# Side-chain edits in a minibinder against a YbjN domain-containing protein

The target is a YbjN domain-containing protein from the Bacteroidota/Chlorobiota group, and the sequence used here may represent a single domain of it. The binding site lies mainly on β-strands and combines aromatic and aliphatic side chains with polar and charged groups.

Target sequence: MDIIKSLQKIADELGGSFTEYSNNNLIVTVPTSDGRFQGITTYILEHEGKKVLEIASRVCDADLPDINYKSLLEMNQDLTYSKIVIFDGYIQLASEVIVEHINEVILKDIVEEIGHTADTIEFKLTGKDVH

Starting binder, a helical protein of 86 residues: NLIEEFFERLREGGNDPQAIIRALFDAIQRAREEGDEEDLDEFFDELSDRLDERVDEDDEAIQQAKQLLDVFEQAWRREKRRKERQ

The two are predicted to dock like this:
């Protein structure tokens, strides 16, 4: 699978954008329900001789008051490809995949799941009913 | 300069998310080409400060530009951290 071509195609199909920040460092945006968009960073690296794709989207500062961490953990049960974690002081969605074990259909599903889930978390944290 | 040109494009593009992304990417790419990629901290800090100066209004384009700048900065810092660990 050509990751750059696949992410470009996925961004186009989802109505977002694709930006190659550098050769292994790619950014996808996907539209959200409020007419804005969610940024998703991807990074290509090698681990034990295999190409790995790290996919992440930062949601909010992990130290914001009144974050219901239990609810976030419960949301993880509904996720297929990604996980809600605390990383580098932020609540973020993350997925790590071995590139040769997936295809473009699965990659699109991961991107969609992260974009949708990030939107859902932001709604819960702000208390806004944007639907 | 790069930052002044970015704000001109932001004003011309309005609240169009694709225009904001293009303006940010072009500014960052020119900063990378004209400066030392490892020293982009100063560019990100200055652009962030300039966006903060304009946040007094409920301007969605400014708010989205701040959010997107954070995404680009994350991408840059991830690459920088991985190079330092190698």
């Amino acid at each position: 699978m050509d990751i750059i071509k696949s992410l470009q195609k996925i961004a186009d199909e989802l109505g977002g954008s694709f930006t190659e920040y550098s050769n292994n460092n790619l950014i996808v945006t996907v539209p959200t329900s409020d007419g804005r968009f969610q940024g998703i960073t991807t990074y290509i690296l090698e681990h034990e001789g295999k190409k790995v794709l790290e996919i992440a989207s930062r949601v909010c500062d992990a130290d914001l008051p009144d974050i219901n961490y239990k609810s976030l953990l419960e949301m993880n049960q509904d996720l297929t490809y990604s996980k809600i974690v605390i990383f580098d002081g932020y609540i973020q969605l993350a997925s790590e995949v071995i590139v040769e074990h997936i295809n473009e259909v699965i990659l699109k599903d991961i991107v969609e799941e992260i974009g949708h889930t990030a939107d859902t978390i932001e709604f819960k944290l702000t208390g806004k009913d944007v639907h | 300069n790069l930052i002044e040109e970015f704000f001109e494009r932001l004003r011309e593009g309005g609240n169009d998310p694709q225009a904001i992304i293009r303006a940010l990417f072009d500014a960052i790419q020119r900063a990378r080409e004209e400066g030392d990629e490892e020293d982009l901290d100063e560019f990100f800090d200055e652009l962030s400060d300039r966006l903060d100066e304009r946040v007094d209004e409920d301007d969605e384009a400014i708010q989205q530009a701040k959010q997107l700048l954070d995404v680009f900065e994350q991408a840059w810092r991830r690459e920088k951290r991985r190079k330092e660990r190698q």

In the starting complex, binder helix 2 meets target Gly16, Thr19, Tyr21 and Phe37. Helix 4 supplies the rest of the interface, including packing against target Tyr21, Ile27 and Tyr43 and salt bridges to Glu54, Arg58 and Asp88.

All structures and binding outcomes described here are in silico predictions rather than measurements. Each variant is made from, and compared with, the parent sequence, meaning the best design up to that point. Edits always refer to binder residues.

## 1. Arg32Phe

Arg32Phe, in helix 2, is predicted to impair binding. In the parent sequence, the arginine lies against target Tyr21 and hydrogen bonds to its backbone. Phenylalanine cannot form that bond, but its placement is too uncertain to establish the cause of the loss. Arg32 is retained.

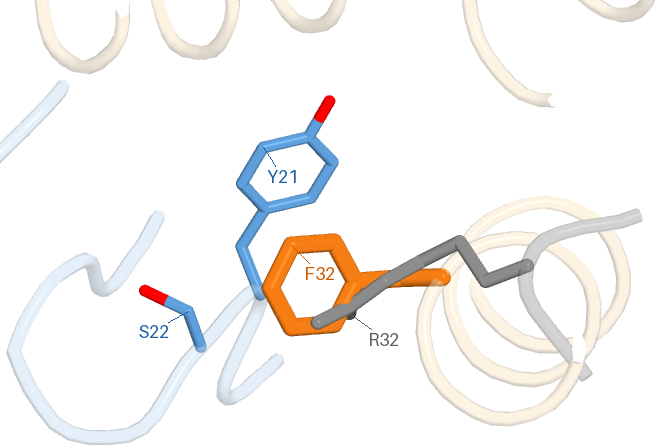
Arg32Phe beside target Tyr21 and Ser22, with the old side chain in gray, the new one in orange and target residues in blue. Only one of the repeated predictions is pictured each time, with dashes for its possible hydrogen bonds; the text counts only contacts that most of the models share.

## 2. Ile28Arg

Ile28Arg, also in helix 2, is predicted to be neutral. Arginine preserves the packing against target Tyr21 and adds a hydrogen bond to it. Elsewhere, binder Gln64 and Gln74 gain contacts with target Phe37 and Thr41, respectively. However, binder Phe72 loses target Thr19 and Ile27, binder Glu79 loses its hydrogen bond to target Asn25, and binder Arg77 approaches the like-charged target Arg58. These changes may offset one another, and the edit is not kept.

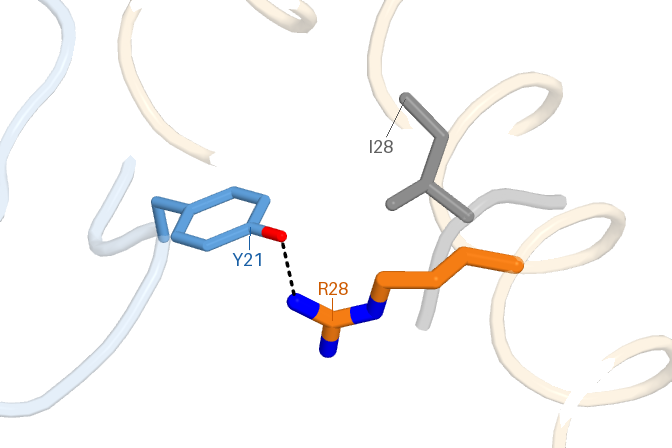
Ile28Arg with target Tyr21.

## 3. Ile28Leu

With Ile28Leu, predicted affinity is essentially unchanged. Leucine rests against target Tyr21 as isoleucine does, which suggests that this contact does not depend on where the side chain branches. The parent sequence keeps Ile28.

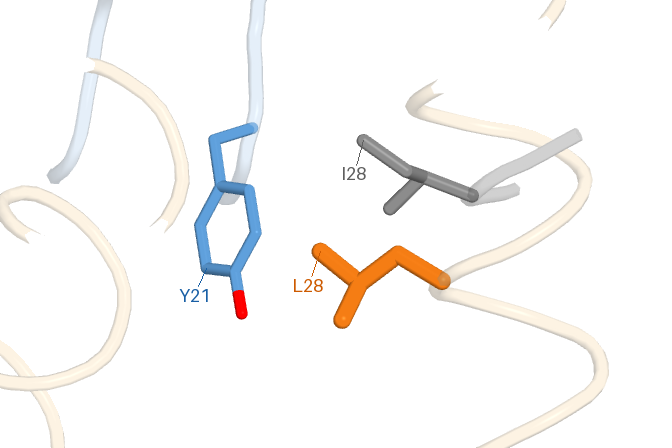
Ile28Leu next to target Tyr21.

## 4. Glu37Phe

Glu37Phe, in helix 3, gives neither a predicted gain nor a loss. Neither side chain makes a persistent contact with the target, which probably explains why an aromatic ring can replace an acid. The hydrogen bond from binder Glu79 to target Asn25 disappears without evident cost. The edit is not carried forward.

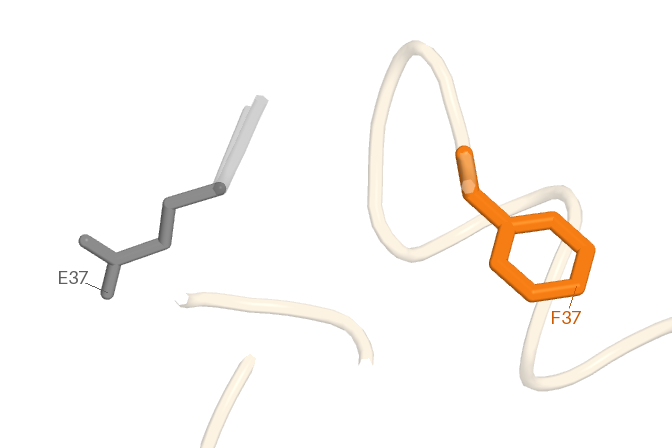
Glu37Phe, with the old binder superposed on the new pose and no target residue near enough to draw.

## 5. Arg81Leu

Arg81Leu, in helix 4, is predicted to improve binding. The arginine forms a salt bridge with target Asp88, whereas leucine packs against both Asp88 and the nonpolar Phe87. Binder Arg77 takes over the salt bridge, and binder Gln74 gains a hydrogen bond to the backbone of target Arg58, although binder Glu79 loses its bond to target Asn25.

The benefit may come from this wider rearrangement, which adds packing while keeping the target's charge paired, and need not reflect a preference for leucine itself. This variant becomes the parent sequence.

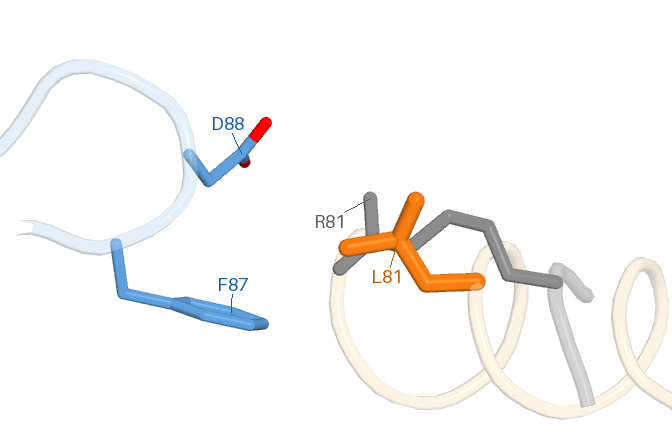
Arg81Leu with target Phe87 and Asp88.

## 6. Val71Thr

Val71Thr, in helix 4, is predicted to have little effect on binding. Threonine has nearly the shape of valine and sits against the same target residues, Ile27 and Gly39, so size may matter more here than strict hydrophobicity. Binder Gln18 gains contact with target Ser17, binder Gln64 bonds to the backbone of target Phe37, and binder Gln74 switches its hydrogen bond from target Arg58 to Gln92. Binder Leu81 meanwhile loses its packing against target Phe87 and Asp88. Val71 stays.

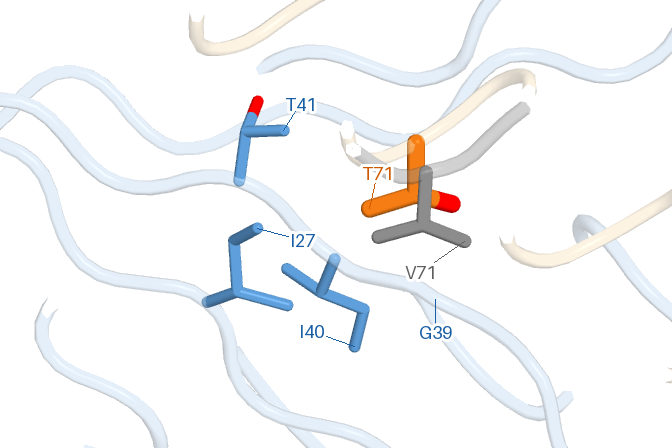
Val71Thr among target Ile27, Gly39, Ile40 and Thr41.

## 7. Ile21Leu

Ile21Leu, in helix 2, leaves predicted affinity about the same. Both isomers only graze target Ser17 and Thr19, so the exchange appears to alter little at the interface. The parent sequence is unchanged.

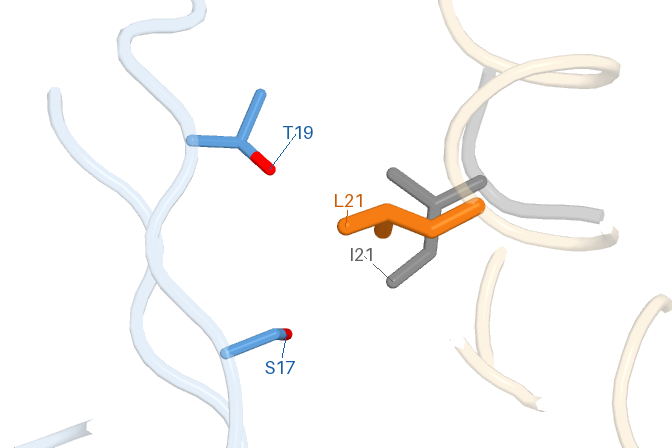
Ile21Leu near target Ser17 and Thr19.

## 8. Gln63Tyr

The helix 4 edit Gln63Tyr is predicted to be neutral. Glutamine has no lasting contact with the target, while the larger tyrosine reaches target Arg36. An aromatic ring can pack favorably against arginine, but this peripheral contact seems to add little, and the edit is dropped.

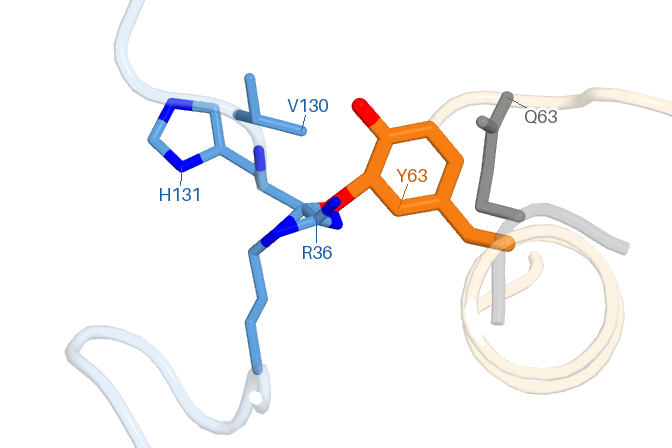
Gln63Tyr with target Arg36, Val130 and His131.

## 9. Phe25Tyr

The Phe25Tyr variant is expected to bind about as well as the parent sequence. Either ring at this helix 2 position lies against target Tyr21, so the added hydroxyl appears to be tolerated. Binder Glu79 regains its hydrogen bond to target Asn25 with no evident benefit. Phe25 is retained.

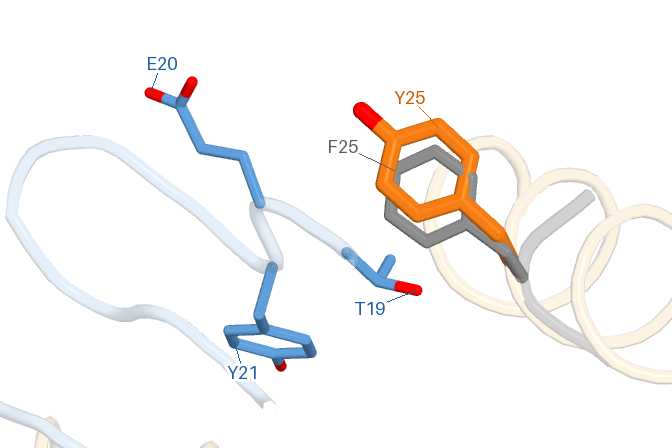
Phe25Tyr alongside target Thr19, Glu20 and Tyr21.

## 10. Ile21Leu, Gln64Ile and Arg82His

When Ile21Leu in helix 2 is combined with Gln64Ile and Arg82His in helix 4, predicted affinity increases. Position 21 remains in marginal contact with target Ser17 and Thr19, as does position 64 with target Phe37. Binder Arg82 packs against target Tyr43 and Leu45 and forms a salt bridge with Glu54; the shorter histidine keeps Tyr43, gives up Leu45 and hydrogen bonds to Glu54. Binder Trp76 also loses its packing against target Tyr21.

Histidine may engage these partners with less flexibility to lose, and isoleucine may better suit the nonpolar surroundings of target Phe37. Although Ile21Leu alone is predicted to be neutral, the gain cannot be assigned to any one edit. All three enter the parent sequence.

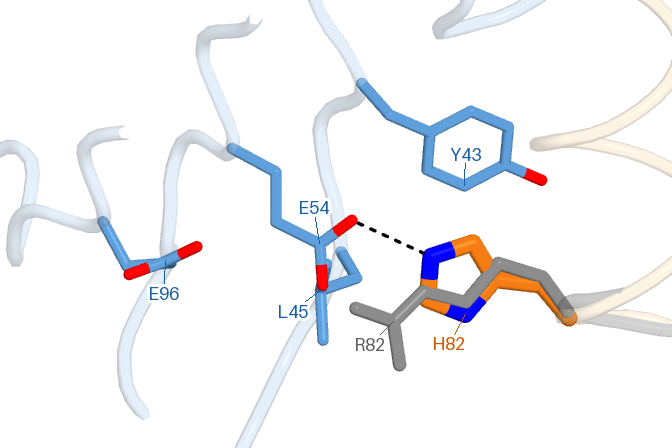
Arg82His with target Tyr43, Leu45, Glu54 and Glu96.

## 11. Val71Trp

Val71Trp is predicted to be deleterious. Tryptophan keeps the contacts of valine with target Ile27 and Gly39 and extends to Thr29, Phe37 and Gln38, but binder Gln67 and Leu68 both lose their packing against target Phe37. Given that threonine is tolerated, the likely explanation is bulk: the indole touches more of the target at the expense of its neighbors on the helix. Val71 is kept.

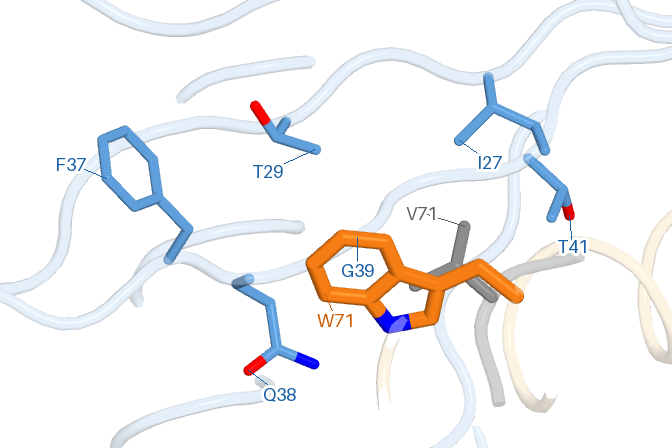
Val71Trp among target Ile27, Thr29, Phe37, Gln38, Gly39 and Thr41.

## 12. Gln67Lys

The Gln67Lys variant is expected to be a stronger binder. Glutamine at this helix 4 position rests against target Phe37, and lysine maintains that packing while adding a hydrogen bond to the Phe37 backbone. Lysine plausibly suits the site because its methylene chain can lie along a nonpolar surface while its amino group reaches a backbone carbonyl. The edit is carried forward.

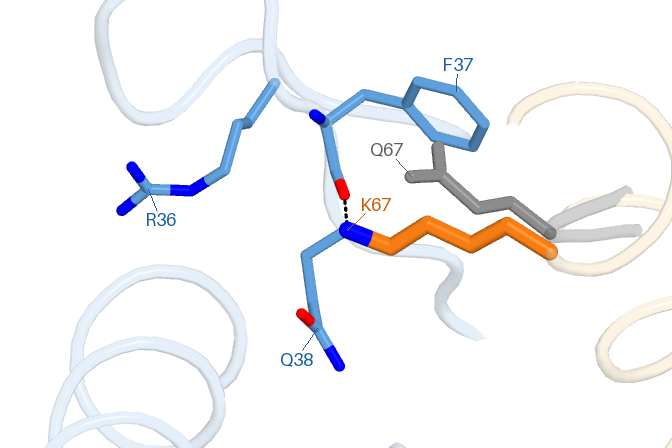
Gln67Lys beside target Arg36, Phe37 and Gln38.

## 13. Leu81Arg

Leu81Arg, which restores the starting residue, is predicted to be neutral. Arginine now packs against target Phe87, as leucine does, and its original salt bridge does not return. Binder Arg78 gains hydrogen bonds to target Thr41, and binder Gln74 trades the backbone of target Arg58 for target Gln92. The earlier advantage of leucine therefore seems to depend on the surrounding sequence. Leu81 remains in the parent sequence.

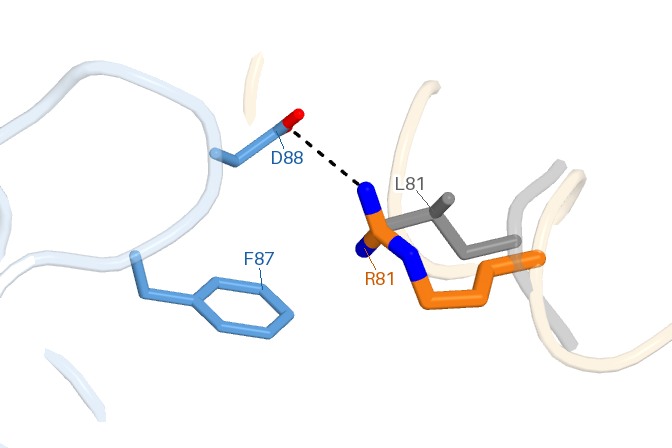
Leu81Arg with target Phe87 and Asp88.

## 14. Glu12Lys, Arg32Glu and Trp76Phe

Together, Glu12Lys, Arg32Glu and Trp76Phe produce no clear change in predicted affinity. Position 12, in helix 1, has no stable target contact with either charge. Glutamate at position 32 gives up both the packing and the backbone hydrogen bond with target Tyr21, while phenylalanine at position 76, in helix 4, packs against that tyrosine where tryptophan only brushes it. The effects could be individually small or could cancel. None of the edits is kept.

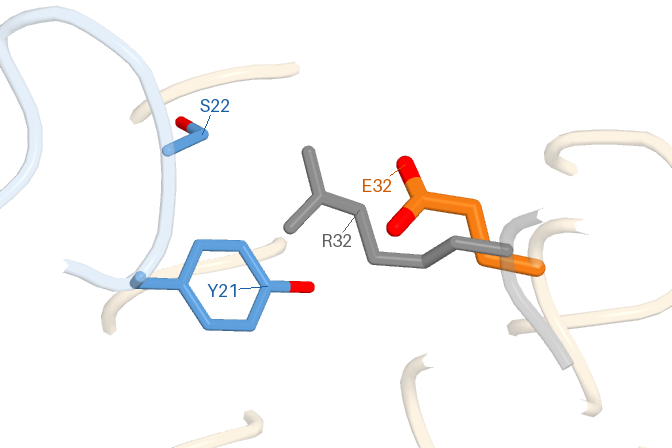
Arg32Glu with target Tyr21 and Ser22.

## 15. Trp76Phe

Trp76Phe alone is predicted to be neutral. Here both rings make only glancing contact with target Tyr21, so the closer packing in variant 14 does not follow from this edit by itself. The parent sequence retains Trp76.

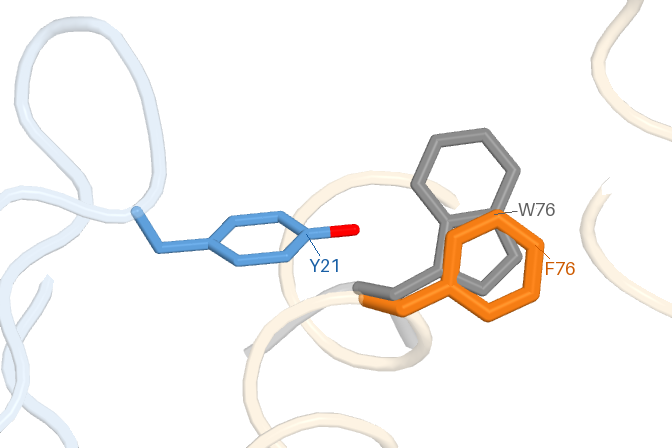
Trp76Phe near target Tyr21.

## 16. Arg32His

Arg32His leaves predicted binding about level. Histidine makes no sustained target contact, so the packing and backbone hydrogen bond with target Tyr21 are both lost. These contacts thus appear dispensable in this parent sequence, and their absence is a doubtful explanation for the predicted loss with Arg32Phe. Arg32 stays.

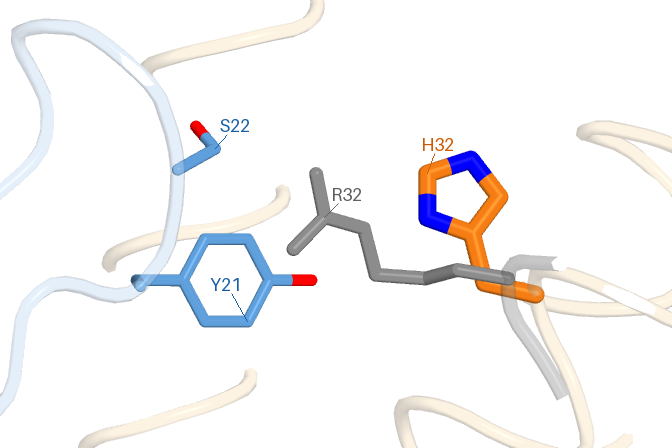
Arg32His with target Tyr21 and Ser22.

## 17. Gln29Lys

Gln29Lys, in helix 2, is predicted neither to improve nor to impair binding. Glutamine only skims target Tyr21 and lysine finds no steady partner, consistent with a position at the margin of the interface. The edit is not adopted.

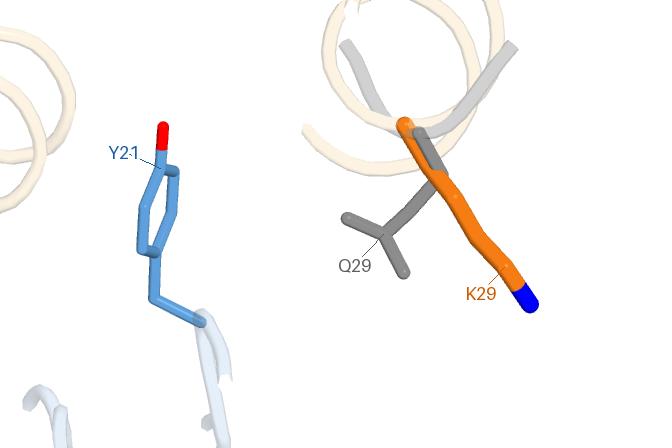
Gln29Lys with target Tyr21.

## Final design and preferences of the target

The best design is variant 12, which carries Ile21Leu, Gln64Ile, Gln67Lys, Arg81Leu and Arg82His. It shows a large predicted gain over the starting binder, and its interface is modelled with confidence.

Final sequence: NLIEEFFERLREGGNDPQAILRALFDAIQRAREEGDEEDLDEFFDELSDRLDERVDEDDEAIQIAKKLLDVFEQAWRREKLHKERQ

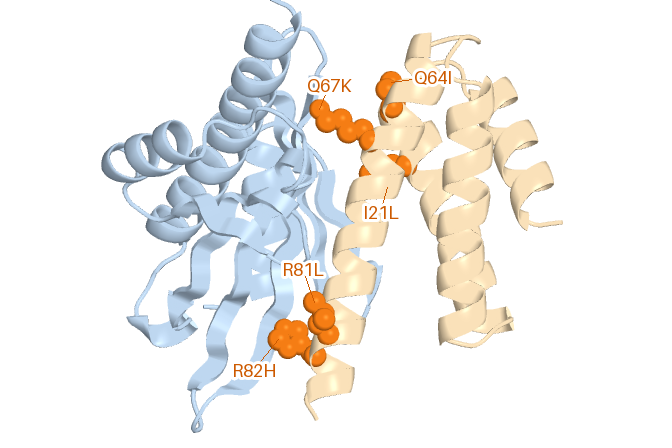
The final complex, with the target in pale blue, the binder in pale orange and side chains that differ from the start as orange spheres.

The predictions favor an interface carried mainly by helix 4. At its center, binder Val71, Phe72 and Ala75 cover target Ile27, with the latter two also meeting Tyr21. Position 71 is best kept compact, as valine or threonine. Binder Ile64, Lys67 and Leu68 gather around target Phe37, where lysine, which both packs and bonds to the backbone, is favored over glutamine at position 67.

Toward the end of the helix, position 81 accepts leucine or arginine against target Phe87. Binder His82, favored as part of a combined change, engages target Tyr43 and Glu54. Complementary charges complete the modelled interface, though none is tested directly: binder Asp70 and Glu73 pair with target Arg58, binder Arg77 with target Asp88, and binder Arg78 with target Glu54.

Helix 2 meets target Tyr21 through Phe25 and Arg32 and tolerates several edits, none beneficial alone. The predictions disfavor phenylalanine at position 32 and the bulk of tryptophan at position 71, and they offer no reward for the peripheral contact added at position 63. Overall, they favor side chains that add an interaction within the main site while leaving the packing of their neighbors intact.